Changing a minibinder against archaeal ribonuclease P protein component 4

The target is ribonuclease P protein component 4, from Archaea.

Target sequence: MKRIAAKRIQRLFRLAETIAHEKLHYANRYVELARKISMKYNVRIPSHLKRCFCKHCYTYLVPGKNCRVRLRSNRFPHVTITCYTCSKIIRYPYNTPRPPKRGGLADQNPRKHVTPTRPSSNTPRRTE

Starting binder: QLSELLLDPRFRFIKVLYEKDDLEAGRRAFRKSLEIVKAKFGEGSKEVEELIEMKRETLAEYEEDLAEEESQ

Predicted starting complex, target first:
């Protein structure tokens, strides 16, 4: 049952995302149902989905409509979300190790090319 | 109430189906949603067609989940 509940939660968040930009209040209902399922079956909502709603008032968060998102790098990278529905602030780090996205080039810096050391040879010795 | 039924007919169907985990209750809730959408947009409207397709997808996934659970 827990695996099915997790699938239901994910589907409900997909439905919320689909409708949120047109009808924000409808997205809140999908989030409410997902939270009920999470509590009923003791299934954790994944962190990336938990970030879609305010942890204080549980409204679905749409940047530019009902919340403001700011990137901070004062001491460490983190995200600050100000929820306009309840006026509270949510903070979380965003510098989480992730697999690289497809198609990204690592670096195109045309600086001097300094070739470091060559690999050393490894010749095992057999005596005895 | 009526205003809640008019807000999102897909939500009413999904809410009943998932909260009760009951296929028959979900089908009854869908029929109510379908009648409201038909009355508002017309029986042959794209809104009715989209709602019927959403039901088909939802119930297919629901039945797959039940079969998977029973095989464990």

Every structure and binding effect described here is computed, not measured.

Problem: Ile52, in the binder's third helix, has no consistent contact with the target. What does Ile52Lys do?

Solution: Predicted affinity is about the same, so the starting design remains the reference. The model cannot place this variant reliably, leaving its contacts unknown.

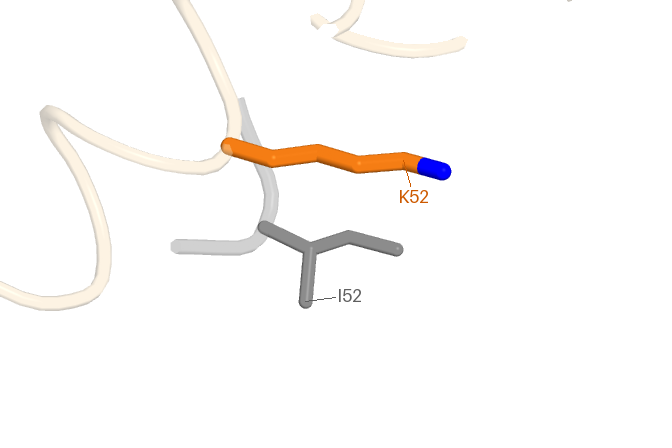
Ile52Lys, with the old side chain in gray and the new in orange; target residues, blue in these close-ups, are too distant to appear. Each close-up shows one of several predicted models, with close polar atoms joined by dashes; some don't hold up in repeat predictions, and the text doesn't count them.

Problem: The binder ends in a loop at Gln72, which has no regular partner on the target. How does Gln72Arg fare?

Solution: The change is predicted to be harmless, with no gain either, and is not kept. Arg72 also finds no lasting partner, which probably explains the indifference.

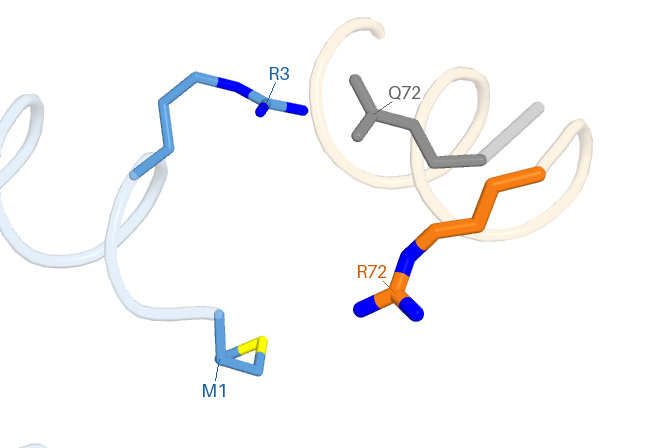
Gln72Arg with the target's Met1 and Arg3.

Problem: Glu4, in the binder's first helix, makes no stable contact with the target. What happens with Glu4His?

Solution: Predicted binding is weaker. The variant's pose is uncertain, and the old contacts offer no explanation.

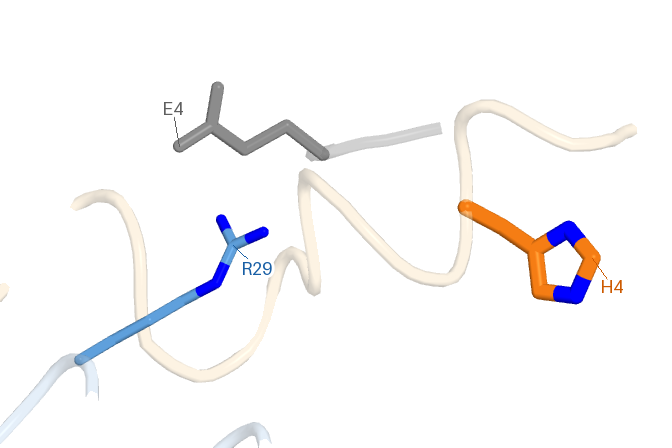
Glu4His, overlaid on the reference pose, with the target's Arg29.

Problem: The binder's Phe11, in the first helix, rests against the target's Arg29, Tyr30 and Leu33, while its loop residue Asp22 has no regular partner. What comes of Phe11Tyr + Asp22Ser?

Solution: This variant ranks lower and has no dependable pose. A hydroxyl may fit poorly where the ring meets the target, but losing Asp22 could also be responsible.

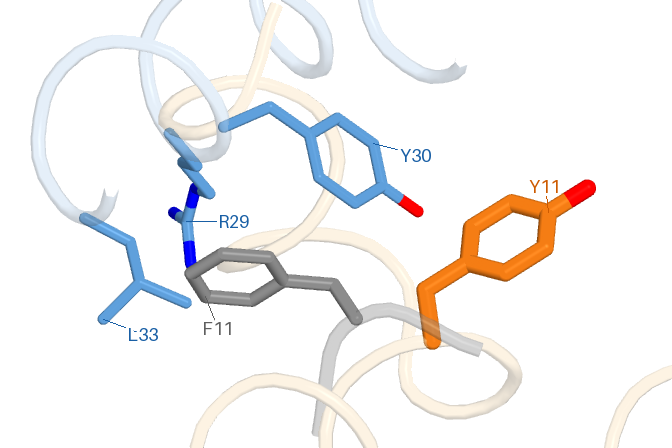
Phe11Tyr, overlaid on the reference pose, with the target's Arg29, Tyr30 and Leu33.

Problem: In the binder's third helix, Asp65 touches the target's Ile4 and forms salt bridges with Lys7 and Arg8. What if it changes along with Phe11, in Phe11Asn + Asp65Asn?

Solution: The result is a predicted loss, with the binder's placement unresolved. One change removes a broad nonpolar surface and the other a charge facing basic residues, so either could plausibly be costly.

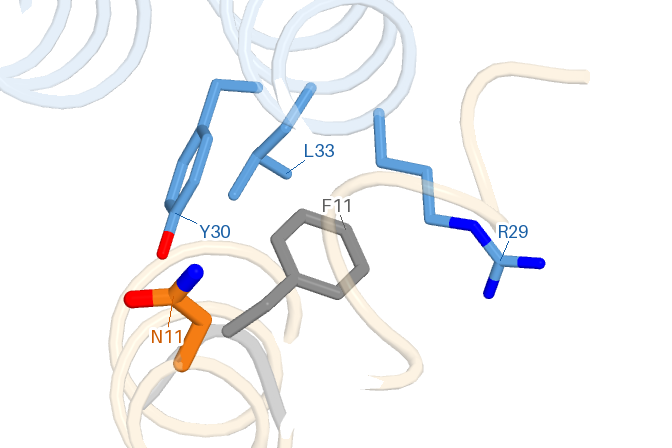
Phe11Asn, overlaid on the reference pose, with the target's Arg29, Tyr30 and Leu33.

Problem: Tyr18, in the binder's first helix, lies against the target's Arg8, Leu12 and Ile37. How does Tyr18Trp + Asp65Ser compare with the reference?

Solution: Predicted affinity is lower, and no reliable pose emerges. Tryptophan may be too bulky here, though serine also gives up the Asp65 salt bridges, and the effects cannot be separated.

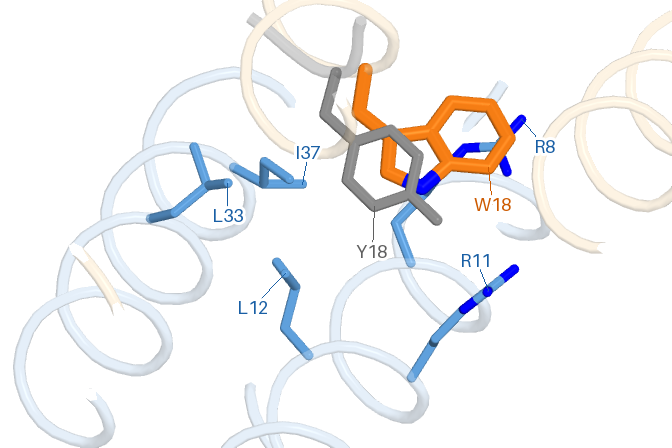
Tyr18Trp, overlaid on the reference pose, with the target's Arg8, Arg11, Leu12, Leu33 and Ile37.

Problem: Leu6, in the binder's first helix, only grazes the target's Tyr26. Does Leu6Met matter?

Solution: The ranking hardly moves, and the reference stays. The new pose is uncertain, but a similar result seems reasonable for a swap between nonpolar residues at the interface's edge.

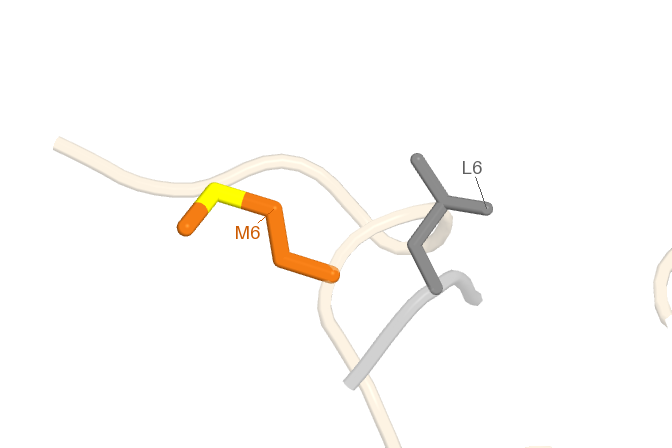
Leu6Met, with no target residue near enough to show.

Problem: In the binder's first helix, Glu19 touches the target's Leu33, while Glu4 has no stable contact. What does Glu4Asp + Glu19Lys do?

Solution: The pair is predicted to be harmful, and its contacts cannot be read with confidence. Lys19 would put a positive charge near the target's Lys36, a possible source of repulsion, but the shorter side chain at position 4 may contribute too.

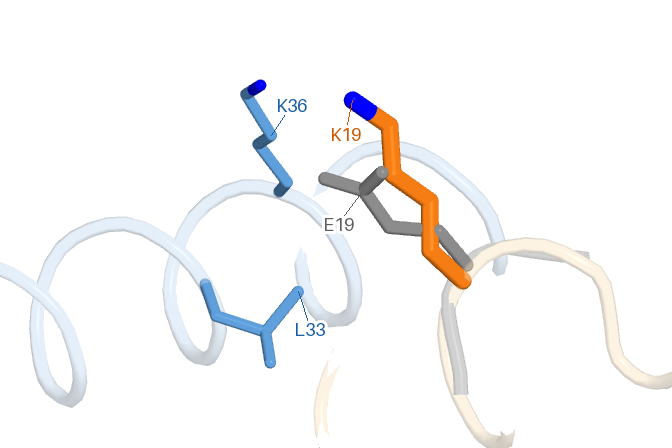
Glu19Lys, overlaid on the reference pose, with the target's Leu33 and Lys36.

Problem: The binder's Asp8, in the first helix, sits against the target's Tyr26, and Lys55, in the third, has no consistent target contact. What comes of Asp8Glu + Lys55Trp?

Solution: Predicted binding is much stronger, and this variant becomes the reference. Glu8 still lies against Tyr26, but now also hydrogen-bonds to it and forms a salt bridge with the target's Arg29. Trp55 has no regular partner on the target.

Elsewhere, the binder's Leu7, Glu61 and Tyr62 gain packing against the target's Lys23, Arg11 and Arg8, respectively. Phe11 loses its contact with Leu33, and the binder's Thr58 its hydrogen bond to Arg11. Glutamate's extra methylene plausibly brings the carboxylate within reach of its partners, although an indirect effect of Trp55 cannot be excluded.

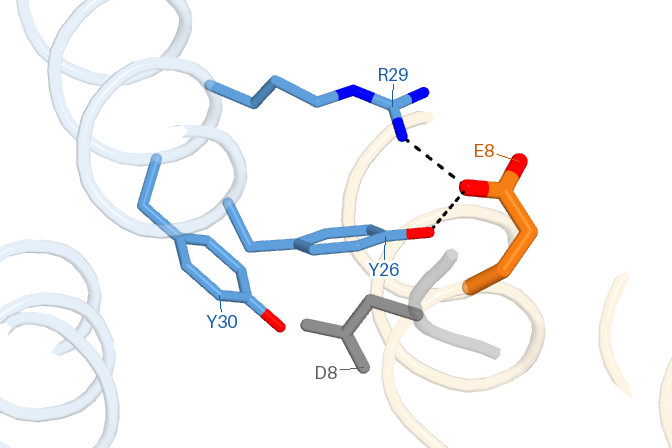
Asp8Glu with the target's Tyr26, Arg29 and Tyr30.

Problem: In the new reference, the binder's loop residue Asp21 forms a salt bridge with the target's Arg8. What is the effect of Asp21Asn?

Solution: Predicted affinity is far lower, and the pose becomes uncertain. Asparagine has nearly the same shape as aspartate but is neutral, which suggests that the charge matters.

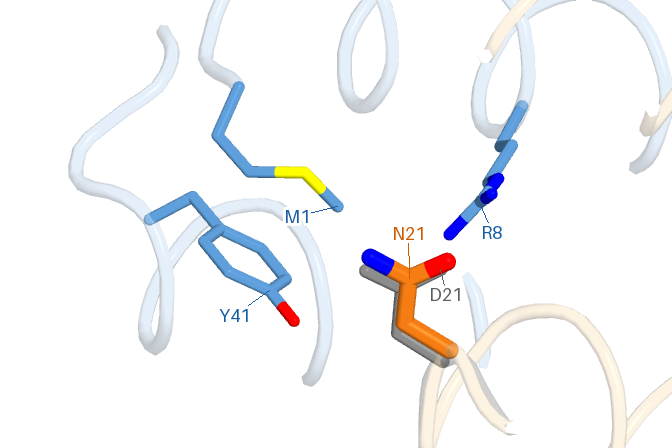
Asp21Asn, overlaid on the reference pose, with the target's Met1, Arg8 and Tyr41.

Problem: How does an aromatic side chain fare opposite the same arginine, in Asp21Tyr?

Solution: It brings a large predicted loss, with no trustworthy pose. A ring can stack against arginine, but here it apparently cannot replace the salt bridge.

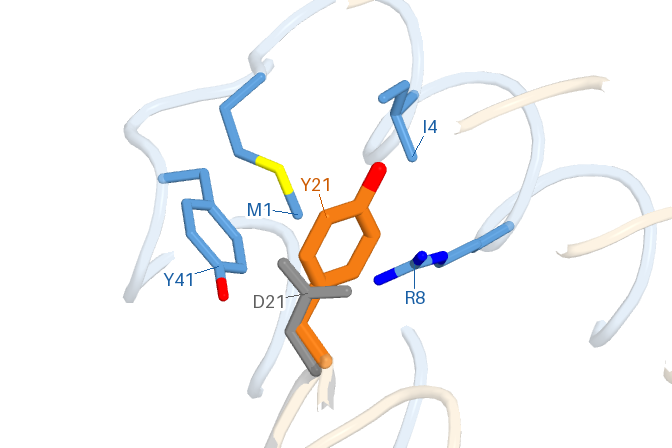
Asp21Tyr, overlaid on the reference pose, with the target's Met1, Ile4, Arg8 and Tyr41.

Problem: The binder's Glu8 engages the target's Tyr26 and Arg29, while Glu53, in the third helix, has no lasting target contact. What happens with Glu8Asp + Glu53Ala?

Solution: The variant ranks much lower and cannot be placed reliably. Trp55 is still present, so the result fits the idea that position 8 needs glutamate's reach. The accompanying Glu53Ala keeps this from being a clean test.

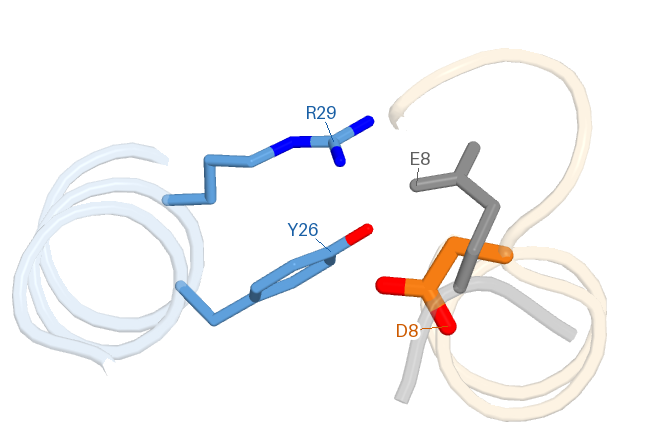
Glu8Asp, overlaid on the reference pose, with the target's Tyr26 and Arg29.

Problem: The binder's Glu4 now touches the target's Lys23, and Asp65 touches Ile4 while pairing with Arg8 and Arg11. What does Glu4Arg + Asp65Gln do?

Solution: Predicted binding is far weaker, and the pose is unresolved. Both changes remove negative charge beside basic target residues, and Arg4 may add repulsion. Their separate costs are unknown.

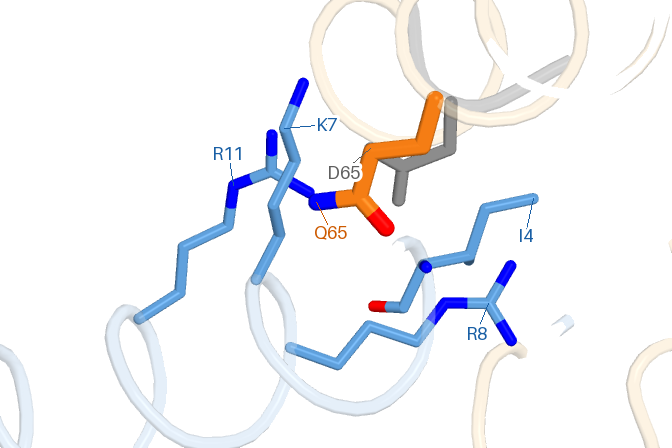
Asp65Gln, overlaid on the reference pose, with the target's Ile4, Lys7, Arg8 and Arg11.

Problem: Glu69, late in the binder's third helix, leans on the target's Ile4. How does Glu69Ala compare?

Solution: This single change is predicted to be very harmful, and it leaves the binder's position uncertain. Alanine may be too short to cover Ile4, and the lost negative charge may matter against so basic a surface.

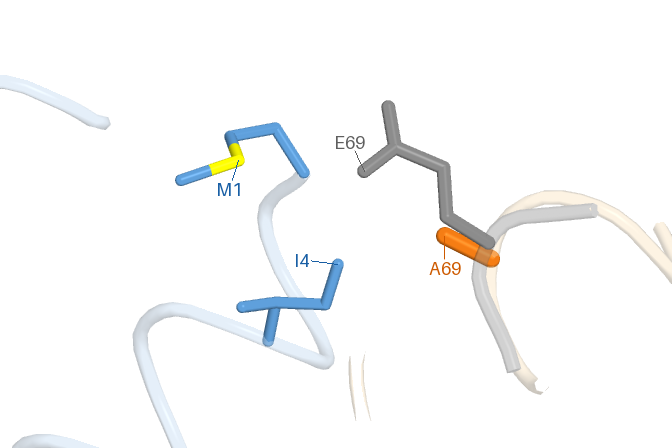
Glu69Ala, overlaid on the reference pose, with the target's Met1 and Ile4.

Problem: Lys20, in the binder's first helix, has no regular target partner, while its neighbor Asp21 pairs with the target's Arg8. What comes of Lys20Asn + Asp21Ile?

Solution: The pair ranks lower. Asn20 brushes Arg8, Ile21 rests on the target's Met1, and the binder's Tyr18 gains a backbone hydrogen bond with Arg8. The Asp21 salt bridge is gone, as is one between the binder's Glu19 and the target's Lys36. Every replacement tried at position 21 removes the charge, a likely common cause of the losses.

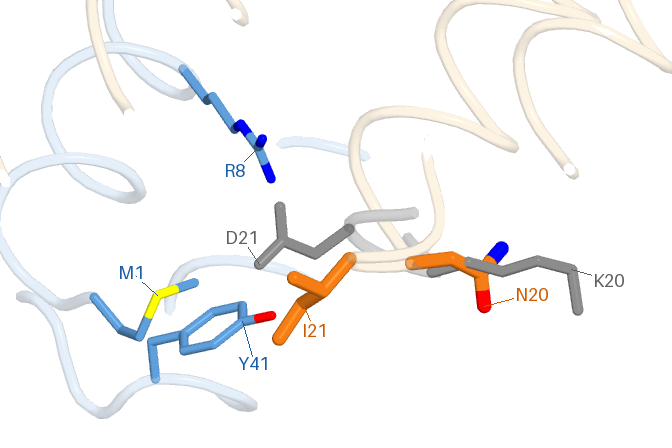
Lys20Asn + Asp21Ile with the target's Met1, Arg8 and Tyr41.

Problem: Glu68, in the binder's third helix, lies along the target's Lys7 and forms a salt bridge with it. What is the effect of Glu68Trp?

Solution: A large predicted loss follows, with no dependable pose. Tryptophan offers more surface but cannot pair with lysine's charge as a carboxylate does, which probably accounts for the result.

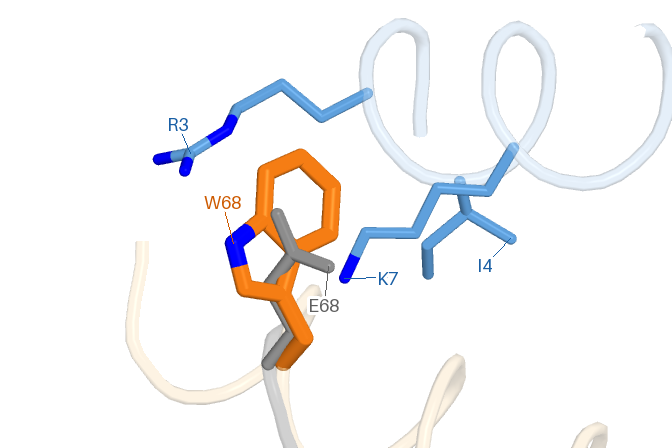
Glu68Trp, overlaid on the reference pose, with the target's Arg3, Ile4 and Lys7.

Problem: The binder's Phe11 contacts the target's Arg29 and Tyr30, and Tyr18 contacts Arg8, Leu12 and Ile37. How does Phe11Ile + Tyr18Phe fare?

Solution: Predicted affinity is much lower. Ile11 keeps the old partners and adds the target's Tyr26. Phe18 stays against Arg8 and gains a backbone hydrogen bond with it, but loses Leu12 and Ile37.

Elsewhere in the binder, Glu4 picks up Tyr26, Tyr62 leaves Arg8, and Arg10 comes close to the target's like-charged Arg11. Glu19 loses Leu33 and merely touches Lys36 instead of forming a salt bridge. The first helix seems to sit less favorably, though neither change can be blamed alone.

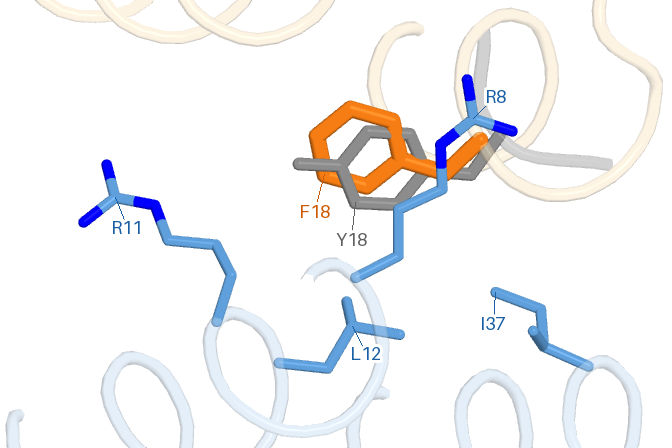
Tyr18Phe with the target's Arg8, Arg11, Leu12 and Ile37.

Problem: Pro9, in the binder's first helix, has no consistent contact with the target. What does Pro9Ala do?

Solution: Predicted binding is stronger, and this variant becomes the reference. Ala9 makes no stable target contact either, but the binder's Glu61 gains a salt bridge with the target's Arg14. Alanine generally suits helices better than proline does, so the benefit may come indirectly through the binder's shape.

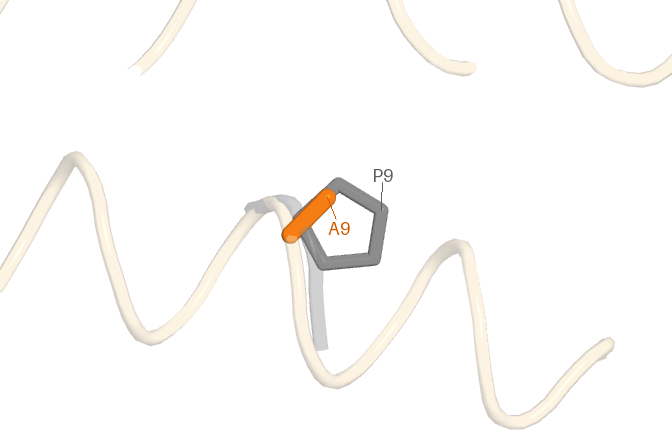
Pro9Ala, with no target residue near enough to show.

Problem: Lys15, in the binder's first helix, rests against the target's Leu33 and lies near the like-charged Lys36. What happens with Lys15Ile?

Solution: The variant ranks lower and is not kept. Ile15 removes the like-charge pairing but only skims Leu33. Packing by lysine's long carbon chain may be worth more than its charge costs.

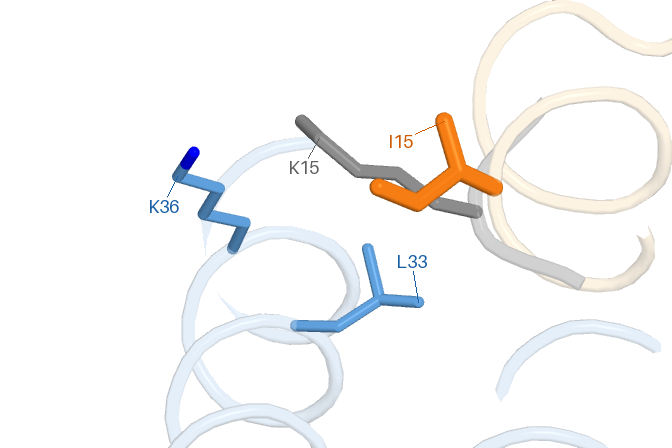
Lys15Ile with the target's Leu33 and Lys36.

The best design overall carries Asp8Glu + Pro9Ala + Lys55Trp. It ranks far higher than the start, and its interface is predicted with confidence.

Final binder: QLSELLLEARFRFIKVLYEKDDLEAGRRAFRKSLEIVKAKFGEGSKEVEELIEMWRETLAEYEEDLAEEESQ

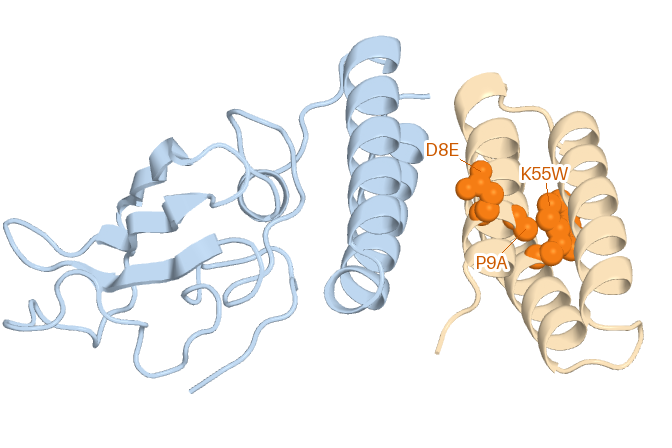
The final complex, with the target in pale blue, the binder in pale orange and the changed side chains as orange spheres.

Against this basic, largely helical surface, the predictions favor carboxylates placed within reach of arginines and lysines. On the binder's first helix, Glu8 engages the target's Tyr26 and Arg29, Glu4 pairs with Lys23, and Glu19 with Lys36. In the loop, Asp21 pairs with Arg8. On the third helix, Glu61, Glu64, Asp65 and Glu68 meet the target's Arg3, Lys7, Arg8, Arg11 and Arg14, while Glu69 covers Ile4. Single changes support Asp21, Glu68 and Glu69 most clearly.

Among these charges, the predictions favor retaining the binder's Phe11 against the target's Arg29, Tyr30 and Leu33, and Tyr18 against Arg8, Leu12 and Ile37, although neither was changed alone. They also prefer lysine to isoleucine at position 15 and alanine to proline at position 9. Trp55 is carried along, with its own contribution unknown. The changes to avoid, by these predictions, are those that neutralize or reverse interface acids, trade a salt bridge for aromatic bulk, or shorten a side chain that reaches the target.